The target is a TraY domain-containing protein from Serratia, and the sequence shown may be just one domain of it. The site spans helices and loops, mixing charged, polar and hydrophobic side chains. The binder is a 65-residue minibinder that meets it with two helices.

Target sequence: MKNKKSKSEHEYPAIRITIDISSDTNRKLSLSAKRSGRAKRQEAGIRLSDHLDSFIDISTDAIQLSKLQLEPDAEYPAISITVDISPETNRKLSLSAKRWGRAKRQEAGIRLDHHLDIITDIATEGKRFLR

Starting design: MSEEERRALEIFKKGFLKEAKYLVKKYRELKAEGGDKEELEKIKVAVQIYVKLVNKIYYILNVFN

Co-folded model of the target and the binder:
């Protein structure tokens, strides 16, 4: 039997990535996940997918903002999270990271942090709520 | 939104980002000198405000339109 996938899915399968997130990003993500009733890794995955759908590339502003984090918060330490991403999200992430010479994990972390600053709450089906 | 309004928002965004970068530098220098905790906290809050302003302008420019 032939197990056929699209060319995109063959080159860009669903994957699991580990993202290092700062104390501030962890705080924003944790509070967002609590409000939505989702696990942090689920929240991160939804937000990363939505960011890649909305922004083909990370803006220079988003990169510069990611460098402005000051110090750890003891209540919300810097952590690593593992996020499952779909073939389509992996494709967009991989191409974006390649265009700018960044690792996929780095690209995902910056996009997640940026999304948390812009979109206070998000529904699973892409409904957005501004802060 | 007019193109002139869009251009003005871009200028404000860049200005707020520059202020945030300056304040982060000031924070790090003061912290390295063993600076007063109260002053450090005030700078941190100001950074957070400028970051929020930059992100709000970014949203207006790129997500609503």
């Amino acid at each position: 039997m032939k197990n056929k996938k699209s060319k995109s899915e063959h080159e860009y399968p669903a994957i699991r990535i580990t993202i290092d997130i700062s104390s501030d990003t962890n705080r924003k993500l944790s509070l967002s996940a609590k409000r939505s009733g989702r696990a942090k890794r689920q929240e991160a995955g939804i937000r990363l997918s939505d960011h890649l759908d909305s922004f083909i590339d990370i803006s220079t502003d988003a990169i510069q903002l990611s460098k402005l984090q000051l110090e750890p918060d003891a209540e919300y330490p810097a952590i690593s999270i593992t996020v499952d991403i779909s073939p389509e999200t992996n494709r967009k992430l991989s191409l974006s990271a390649k265009r700018w010479g960044r690792a996929k994990r780095q690209e995902a972390g910056i996009r997640l942090d940026h999304h948390l600053d812009i979109i206070t709450d998000i529904a699973t089906e892409g409904k957005r709520f501004l802060r | 939104m007019s193109e002139e309004e869009r251009r003005a928002l871009e200028i404000f965004k860049k200005g707020f980002l520059k202020e945030a970068k300056y304040l982060v530098k000031k924070y790090r220098e003061l912290k390295a000198e063993g600076g007063d905790k109260e002053e450090l906290e005030k700078i941190k809050v100001a950074v957070q405000i400028y970051v929020k302003l930059v992100n709000k302008i970014y949203y207006i420019l790129n997500v609503f339109n």

All structures and effects on binding here are computational predictions, not measurements. Each trial mutates the working design, the best so far, and is compared with it.

Q: The first trial changes the binder's lysine 21 to leucine, glutamine 48 to lysine and tyrosine 58 to aspartate. The starting design has no reliable placement on the target, so their old contacts are unknown. How does the variant compare in predicted affinity?

A: It outperforms the start and becomes the working design. Leu21, in the first helix, rests on target Leu68. In the second helix, Lys48 forms a salt bridge with target Asp24, and Asp58 hydrogen-bonds to target Ser59. These pairings plausibly outweigh the like charges nearby, target Arg27 for Lys48 and target Asp61 for Asp58, but no one mutation can be credited.

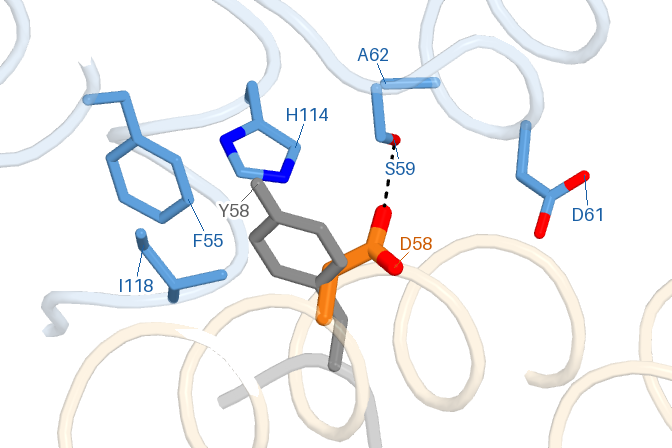
Tyrosine 58 to aspartate near target Ser59, Asp61 and His114, with the old side chain gray, the new one orange and target residues blue. These views use one predicted model apiece and draw its polar contacts as dashes; the text goes by what most predictions agree on, which may be fewer bonds.

Q: The binder's Leu17 lies against target Asp61 and Leu65, its Arg28 grazes target Gln69, and its Asn55 contacts target His114 and hydrogen-bonds to Asp117. Do leucine 17 to isoleucine, arginine 28 to tyrosine and asparagine 55 to tyrosine together favor or disfavor binding?

A: They are predicted to disfavor it and are dropped. The binder no longer docks convincingly. A bulky ring may not fit where Asn55 bonds, though the other mutations could be responsible.

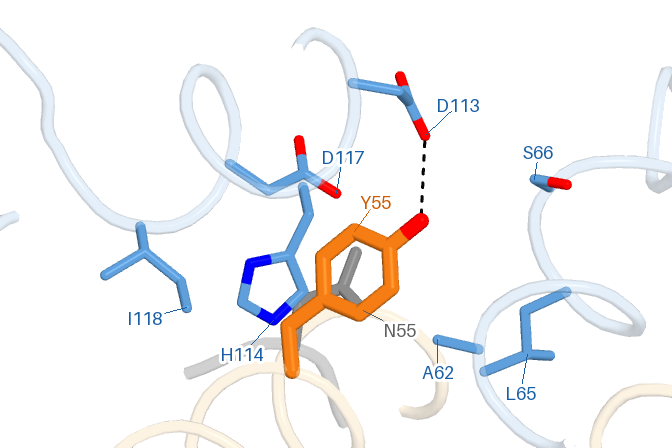
Asparagine 55 to tyrosine near target His114, Asp117 and Ile118.

Q: The binder's Leu21 touches target Leu68. Should leucine 21 to lysine leave binding intact or change it?

A: Predicted binding stays about the same, and Leu21 is retained. The lysine lies along target Gln64 and hydrogen-bonds to it, apparently an even trade. The first trial's gain therefore probably owes more to position 48, 58 or both.

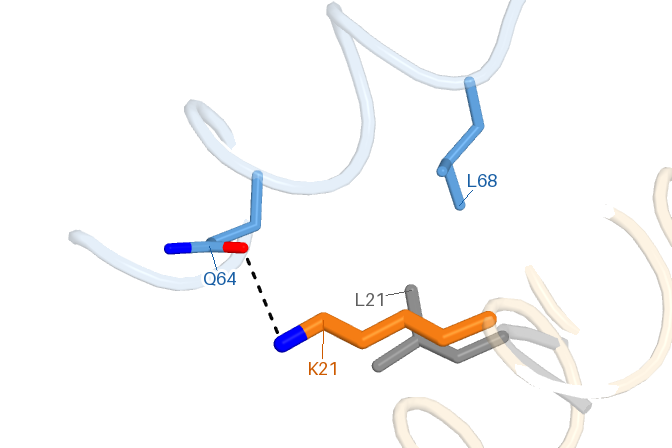
Leucine 21 to lysine beside target Gln64 and Leu68.

Q: In the first helix, the binder's Lys13 forms a salt bridge with target Asp61. Does lysine 13 to aspartate make the binder less sticky?

A: Yes, it is predicted to be less sticky, and the lysine stays. The complex becomes uncertain, probably because attraction to target Asp61 turns into repulsion.

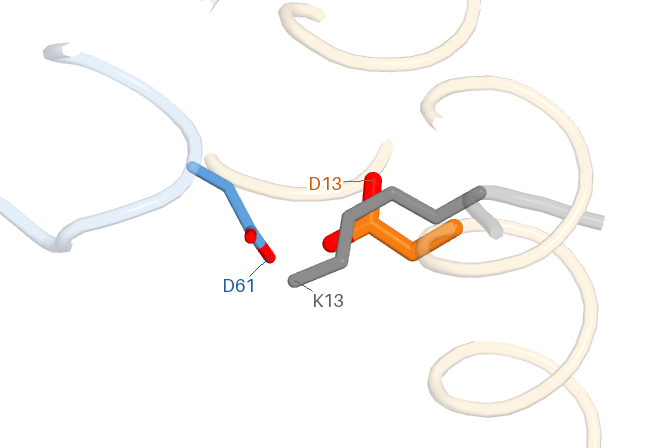
Lysine 13 to aspartate beside target Asp61.

Q: The binder's Lys31 pairs with target Glu71, and its Tyr59 sits against target Phe55, Ile118 and Ile119. What affinity change is expected from lysine 31 to arginine with tyrosine 59 to isoleucine?

A: A decrease is expected, so neither is kept. No dependable binding arrangement emerges. Arginine preserves the charge, which makes the lost ring on that hydrophobic patch the likelier, though unproven, cause.

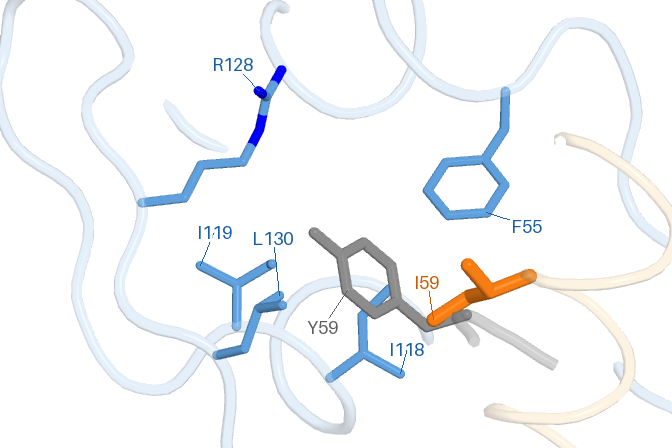
Tyrosine 59 to isoleucine near target Phe55, Ile118 and Ile119.

Q: The binder's Lys14 forms a salt bridge with target Asp61, its Arg28 brushes target Gln69, and its Tyr59 covers the target's Phe55 patch. Would lysine 14 to leucine, arginine 28 to lysine and tyrosine 59 to glutamate help or hurt?

A: They hurt predicted binding badly and are discarded. The binder's placement becomes unreliable. Removing a salt bridge and putting a charge against hydrophobic residues could both contribute.

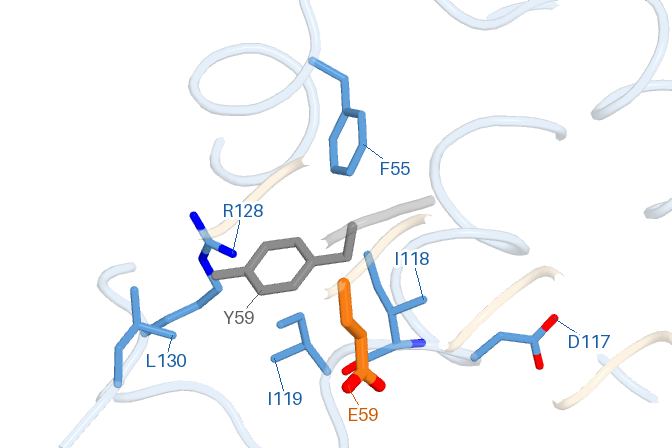
Tyrosine 59 to glutamate near target Phe55, Asp117, Ile118 and Ile119.

Q: The binder's Tyr27, in the first helix, rests against target Leu70 and Glu71 and hydrogen-bonds to the glutamate. How does tyrosine 27 to arginine compare with the working design?

A: It comes out ahead in predicted affinity and is carried forward. The arginine gives up target Leu70 but forms a salt bridge with Glu71. This acidic loop residue seems to suit a charged partner better than a neutral hydroxyl.

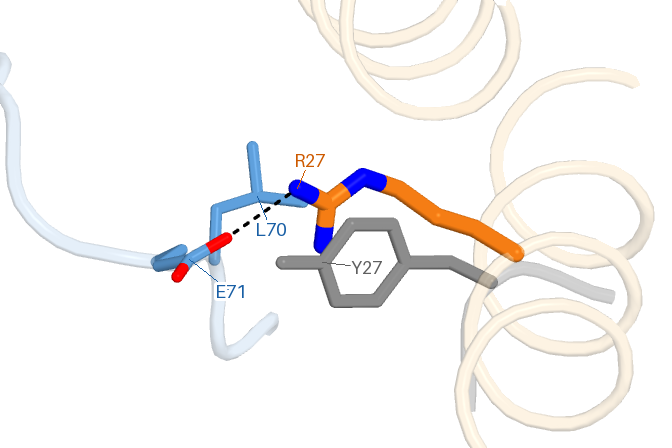
Tyrosine 27 to arginine beside target Leu70 and Glu71.

Q: The binder's Lys52, in the second helix, touches target Asp117. Does lysine 52 to arginine favor or disfavor binding?

A: It does neither appreciably in the prediction, so the lysine remains. The arginine gains a salt bridge with target Asp117 but also approaches the positive target Arg27, and the effects may cancel.

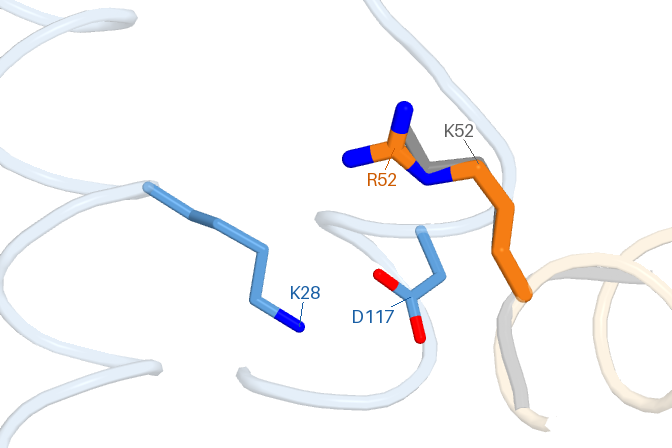
Lysine 52 to arginine near target Lys28 and Asp117.

Q: The binder's Arg27 pairs with target Glu71. Its Lys48 bridges to target Asp24, touches target Leu70 and lies near target Arg27. Should arginine 27 to lysine with lysine 48 to tyrosine leave binding intact?

A: Predicted binding changes greatly for the worse, and both are rejected. The model cannot place the binder with confidence. Position 27 stays positive, so suspicion falls mainly on tyrosine, which cannot form the salt bridge with target Asp24.

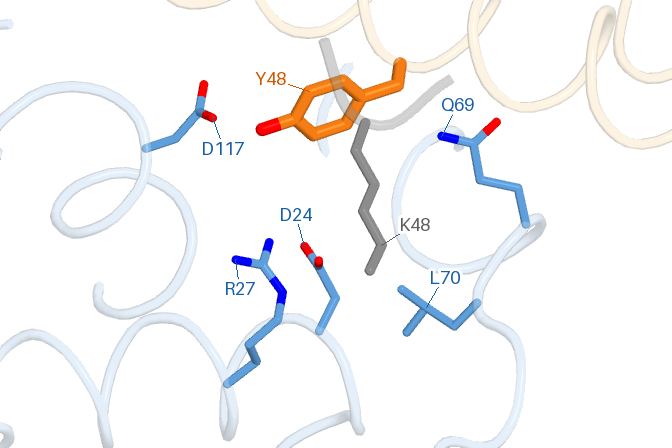
Lysine 48 to tyrosine near target Asp24, Arg27 and Leu70.

Q: The binder's Lys14 and Lys31 form salt bridges with target Asp61 and Glu71, respectively. With lysine 14 to glutamate and lysine 31 to valine, is the binder less sticky?

A: Yes, it is modelled as far less sticky, and both lysines stay. Glu14 finds no lasting partner, and Val31 only skims target Glu71. Losing charge pairing at both ends of the helix's contact face probably explains the drop.

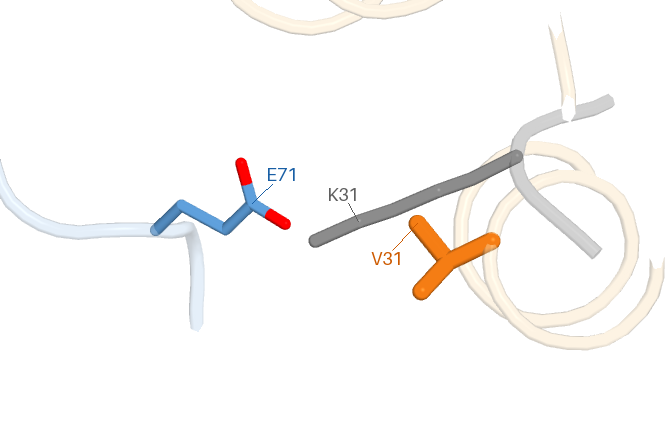
Lysine 31 to valine beside target Glu71.

Q: The binder's Val24, in the first helix, sits on target Leu68. What affinity change is expected for valine 24 to alanine?

A: An increase is expected, and Ala24 joins the working design. It still touches target Leu68, while binder Leu21 gains target Gln64 and binder Val47 loses target Leu70. The smaller side chain may let the helix settle more comfortably.

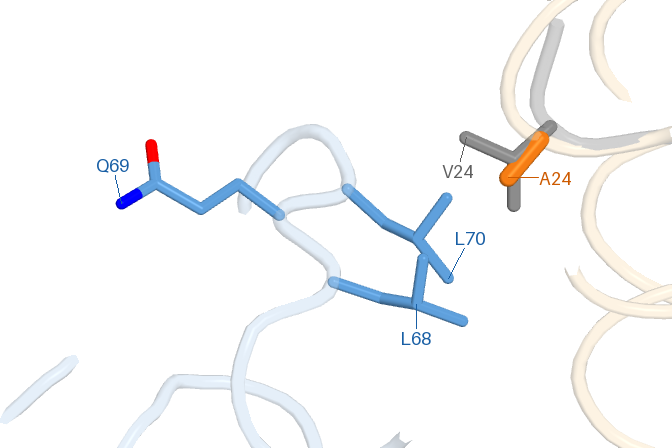
Valine 24 to alanine near target Leu68, Gln69 and Leu70.

Q: The binder's Lys14 pairs with target Asp61, and its Asn55 touches target His114 and hydrogen-bonds to Asp117. Its Asn62 bonds to the backbone of target Ser54 and contacts Phe55. Would lysine 14 to methionine, asparagine 55 to glutamine and asparagine 62 to leucine help or hurt?

A: They hurt considerably in the prediction, and none is kept. No trustworthy complex forms. Methionine and leucine cannot make the old polar bonds, and glutamine may be too long, but their shares cannot be separated.

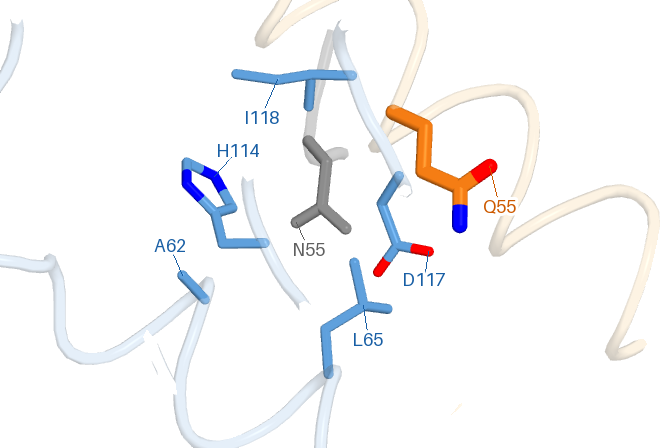
Asparagine 55 to glutamine near target His114, Asp117 and Ile118.

Q: The binder's Leu21 contacts target Gln64 and Leu68, and its Asp58 hydrogen-bonds to target Ser59 and His114. How do leucine 21 to isoleucine and aspartate 58 to methionine compare with the working design?

A: Predicted affinity falls far short, so both are dropped. Ile21 keeps only target Leu68, Met58 shifts onto target Asp61 and Ala62, and contacts along the target's Leu68 to Glu71 loop rearrange. Since position 21 tolerates lysine, the lost Asp58 hydrogen bonds look the likelier cause, though isoleucine's branching could also matter.

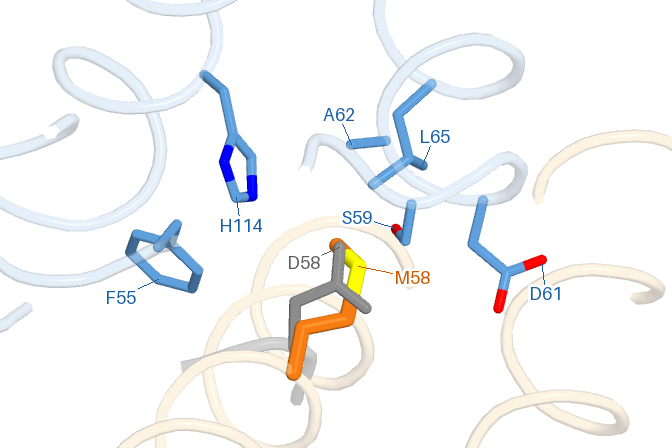
Aspartate 58 to methionine near target Ser59, Asp61, Ala62 and His114.

Q: The binder's Lys13 pairs with target Asp61, and its Lys44 touches target Leu70 and bonds to the Glu71 backbone. Its Tyr59 contacts target Phe55, Ile118, Ile119 and Leu130. Do lysine 13 to glutamate, lysine 44 to arginine and tyrosine 59 to tryptophan favor or disfavor binding?

A: They strongly disfavor predicted binding and are set aside. Glu13 faces the like-charged target Asp61, Arg44 loses the backbone bond, and Trp59 reaches only target Phe55 and Ile118. Binder Leu21 and Ala24 also lose contacts. The charge reversal echoes the aspartate at position 13, but all three mutations may contribute.

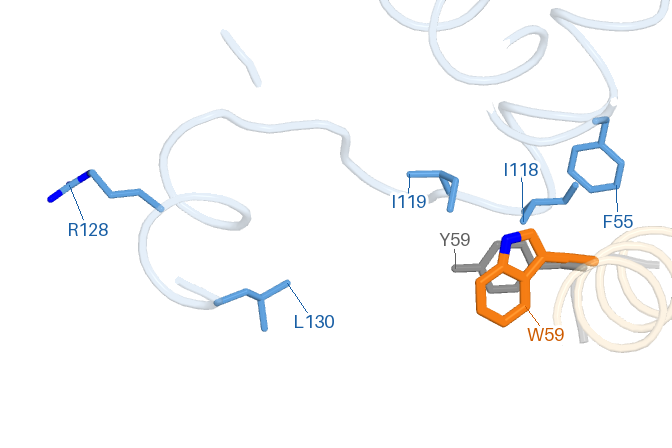
Tyrosine 59 to tryptophan near target Phe55, Ile118, Ile119 and Leu130.

Q: The binder's Lys56, in the second helix, hydrogen-bonds to the backbone of target Asp117. Should lysine 56 to arginine leave binding intact?

A: Predicted binding changes for the worse, and the lysine stays. The arginine keeps that bond, adds bonds to target Thr120 and the Arg131 backbone, and touches target Ile118. Elsewhere, binder Leu21 slips off target Gln64, and binder Asp58 packs less closely against target His114. The local gains may come at the cost of overall fit, but the contacts give no clear explanation.

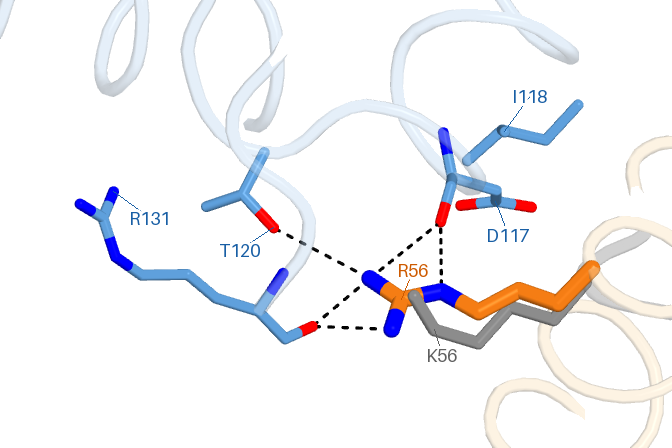
Lysine 56 to arginine near target Asp117, Ile118, Thr120 and Arg131.

Q: The binder's Leu17 lies against target Asp61 and Leu65, and its Lys52 touches target Asp117. With leucine 17 to alanine and lysine 52 to arginine, is the binder less sticky?

A: No, it is predicted to be stickier, and both are kept. Ala17 touches only target Asp61, while binder Leu21 now reaches target Leu65. Arg52 again bridges to target Asp117 near target Arg27. Arginine alone makes little difference in the earlier trial, so the room freed by alanine may matter more, although alanine is never tested by itself.

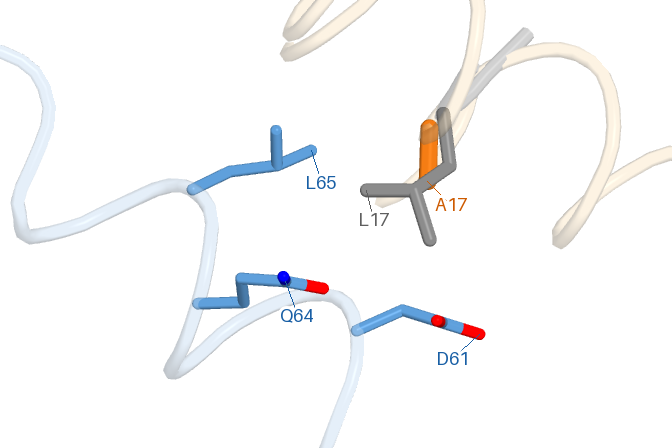
Leucine 17 to alanine near target Asp61, Gln64 and Leu65.

This last working design is the best overall, with a confidently modelled interface and far better predicted binding than the start. Its new residues are Ala17, Leu21, Ala24, Arg27, Lys48, Arg52 and Asp58.

Final design: MSEEERRALEIFKKGFAKEALYLAKKRRELKAEGGDKEELEKIKVAVKIYVRLVNKIDYILNVFN

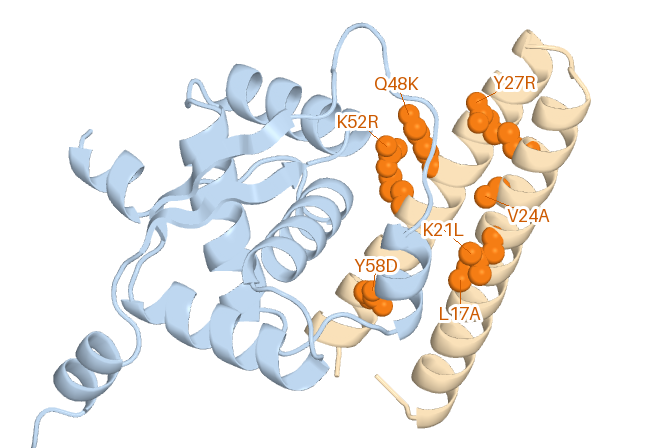
The whole final complex, with the target pale blue, the binder pale orange and side chains that differ from the start as orange spheres.

The predictions favor positive side chains facing the target's acids: binder Lys13 and Lys14 at target Asp61, binder Arg27 and Lys31 at target Glu71, binder Lys48 at target Asp24, and either lysine or arginine at binder position 52 by target Asp117. Against the target's Asp61 to Leu68 stretch they favor small residues, alanine at binder position 24 and probably 17, with leucine or lysine at 21. Binder Val51 and Val54 supply hydrophobic contact with target Leu65.

Along the second helix, the favored design keeps short polar residues: Asn55 for target Asp117, Asp58 for target Ser59 and His114, and Asn62 for the target's Ser54 backbone. Binder Lys44 and Lys56 also bond to target backbone, and binder Tyr59 covers target Ile118 and Ile119. The predictions argue most directly against an acid at binder position 13 and arginine at 56. They also discourage removing the other salt bridges, enlarging the short polar residues or replacing Tyr59, though that evidence comes only from combined mutations.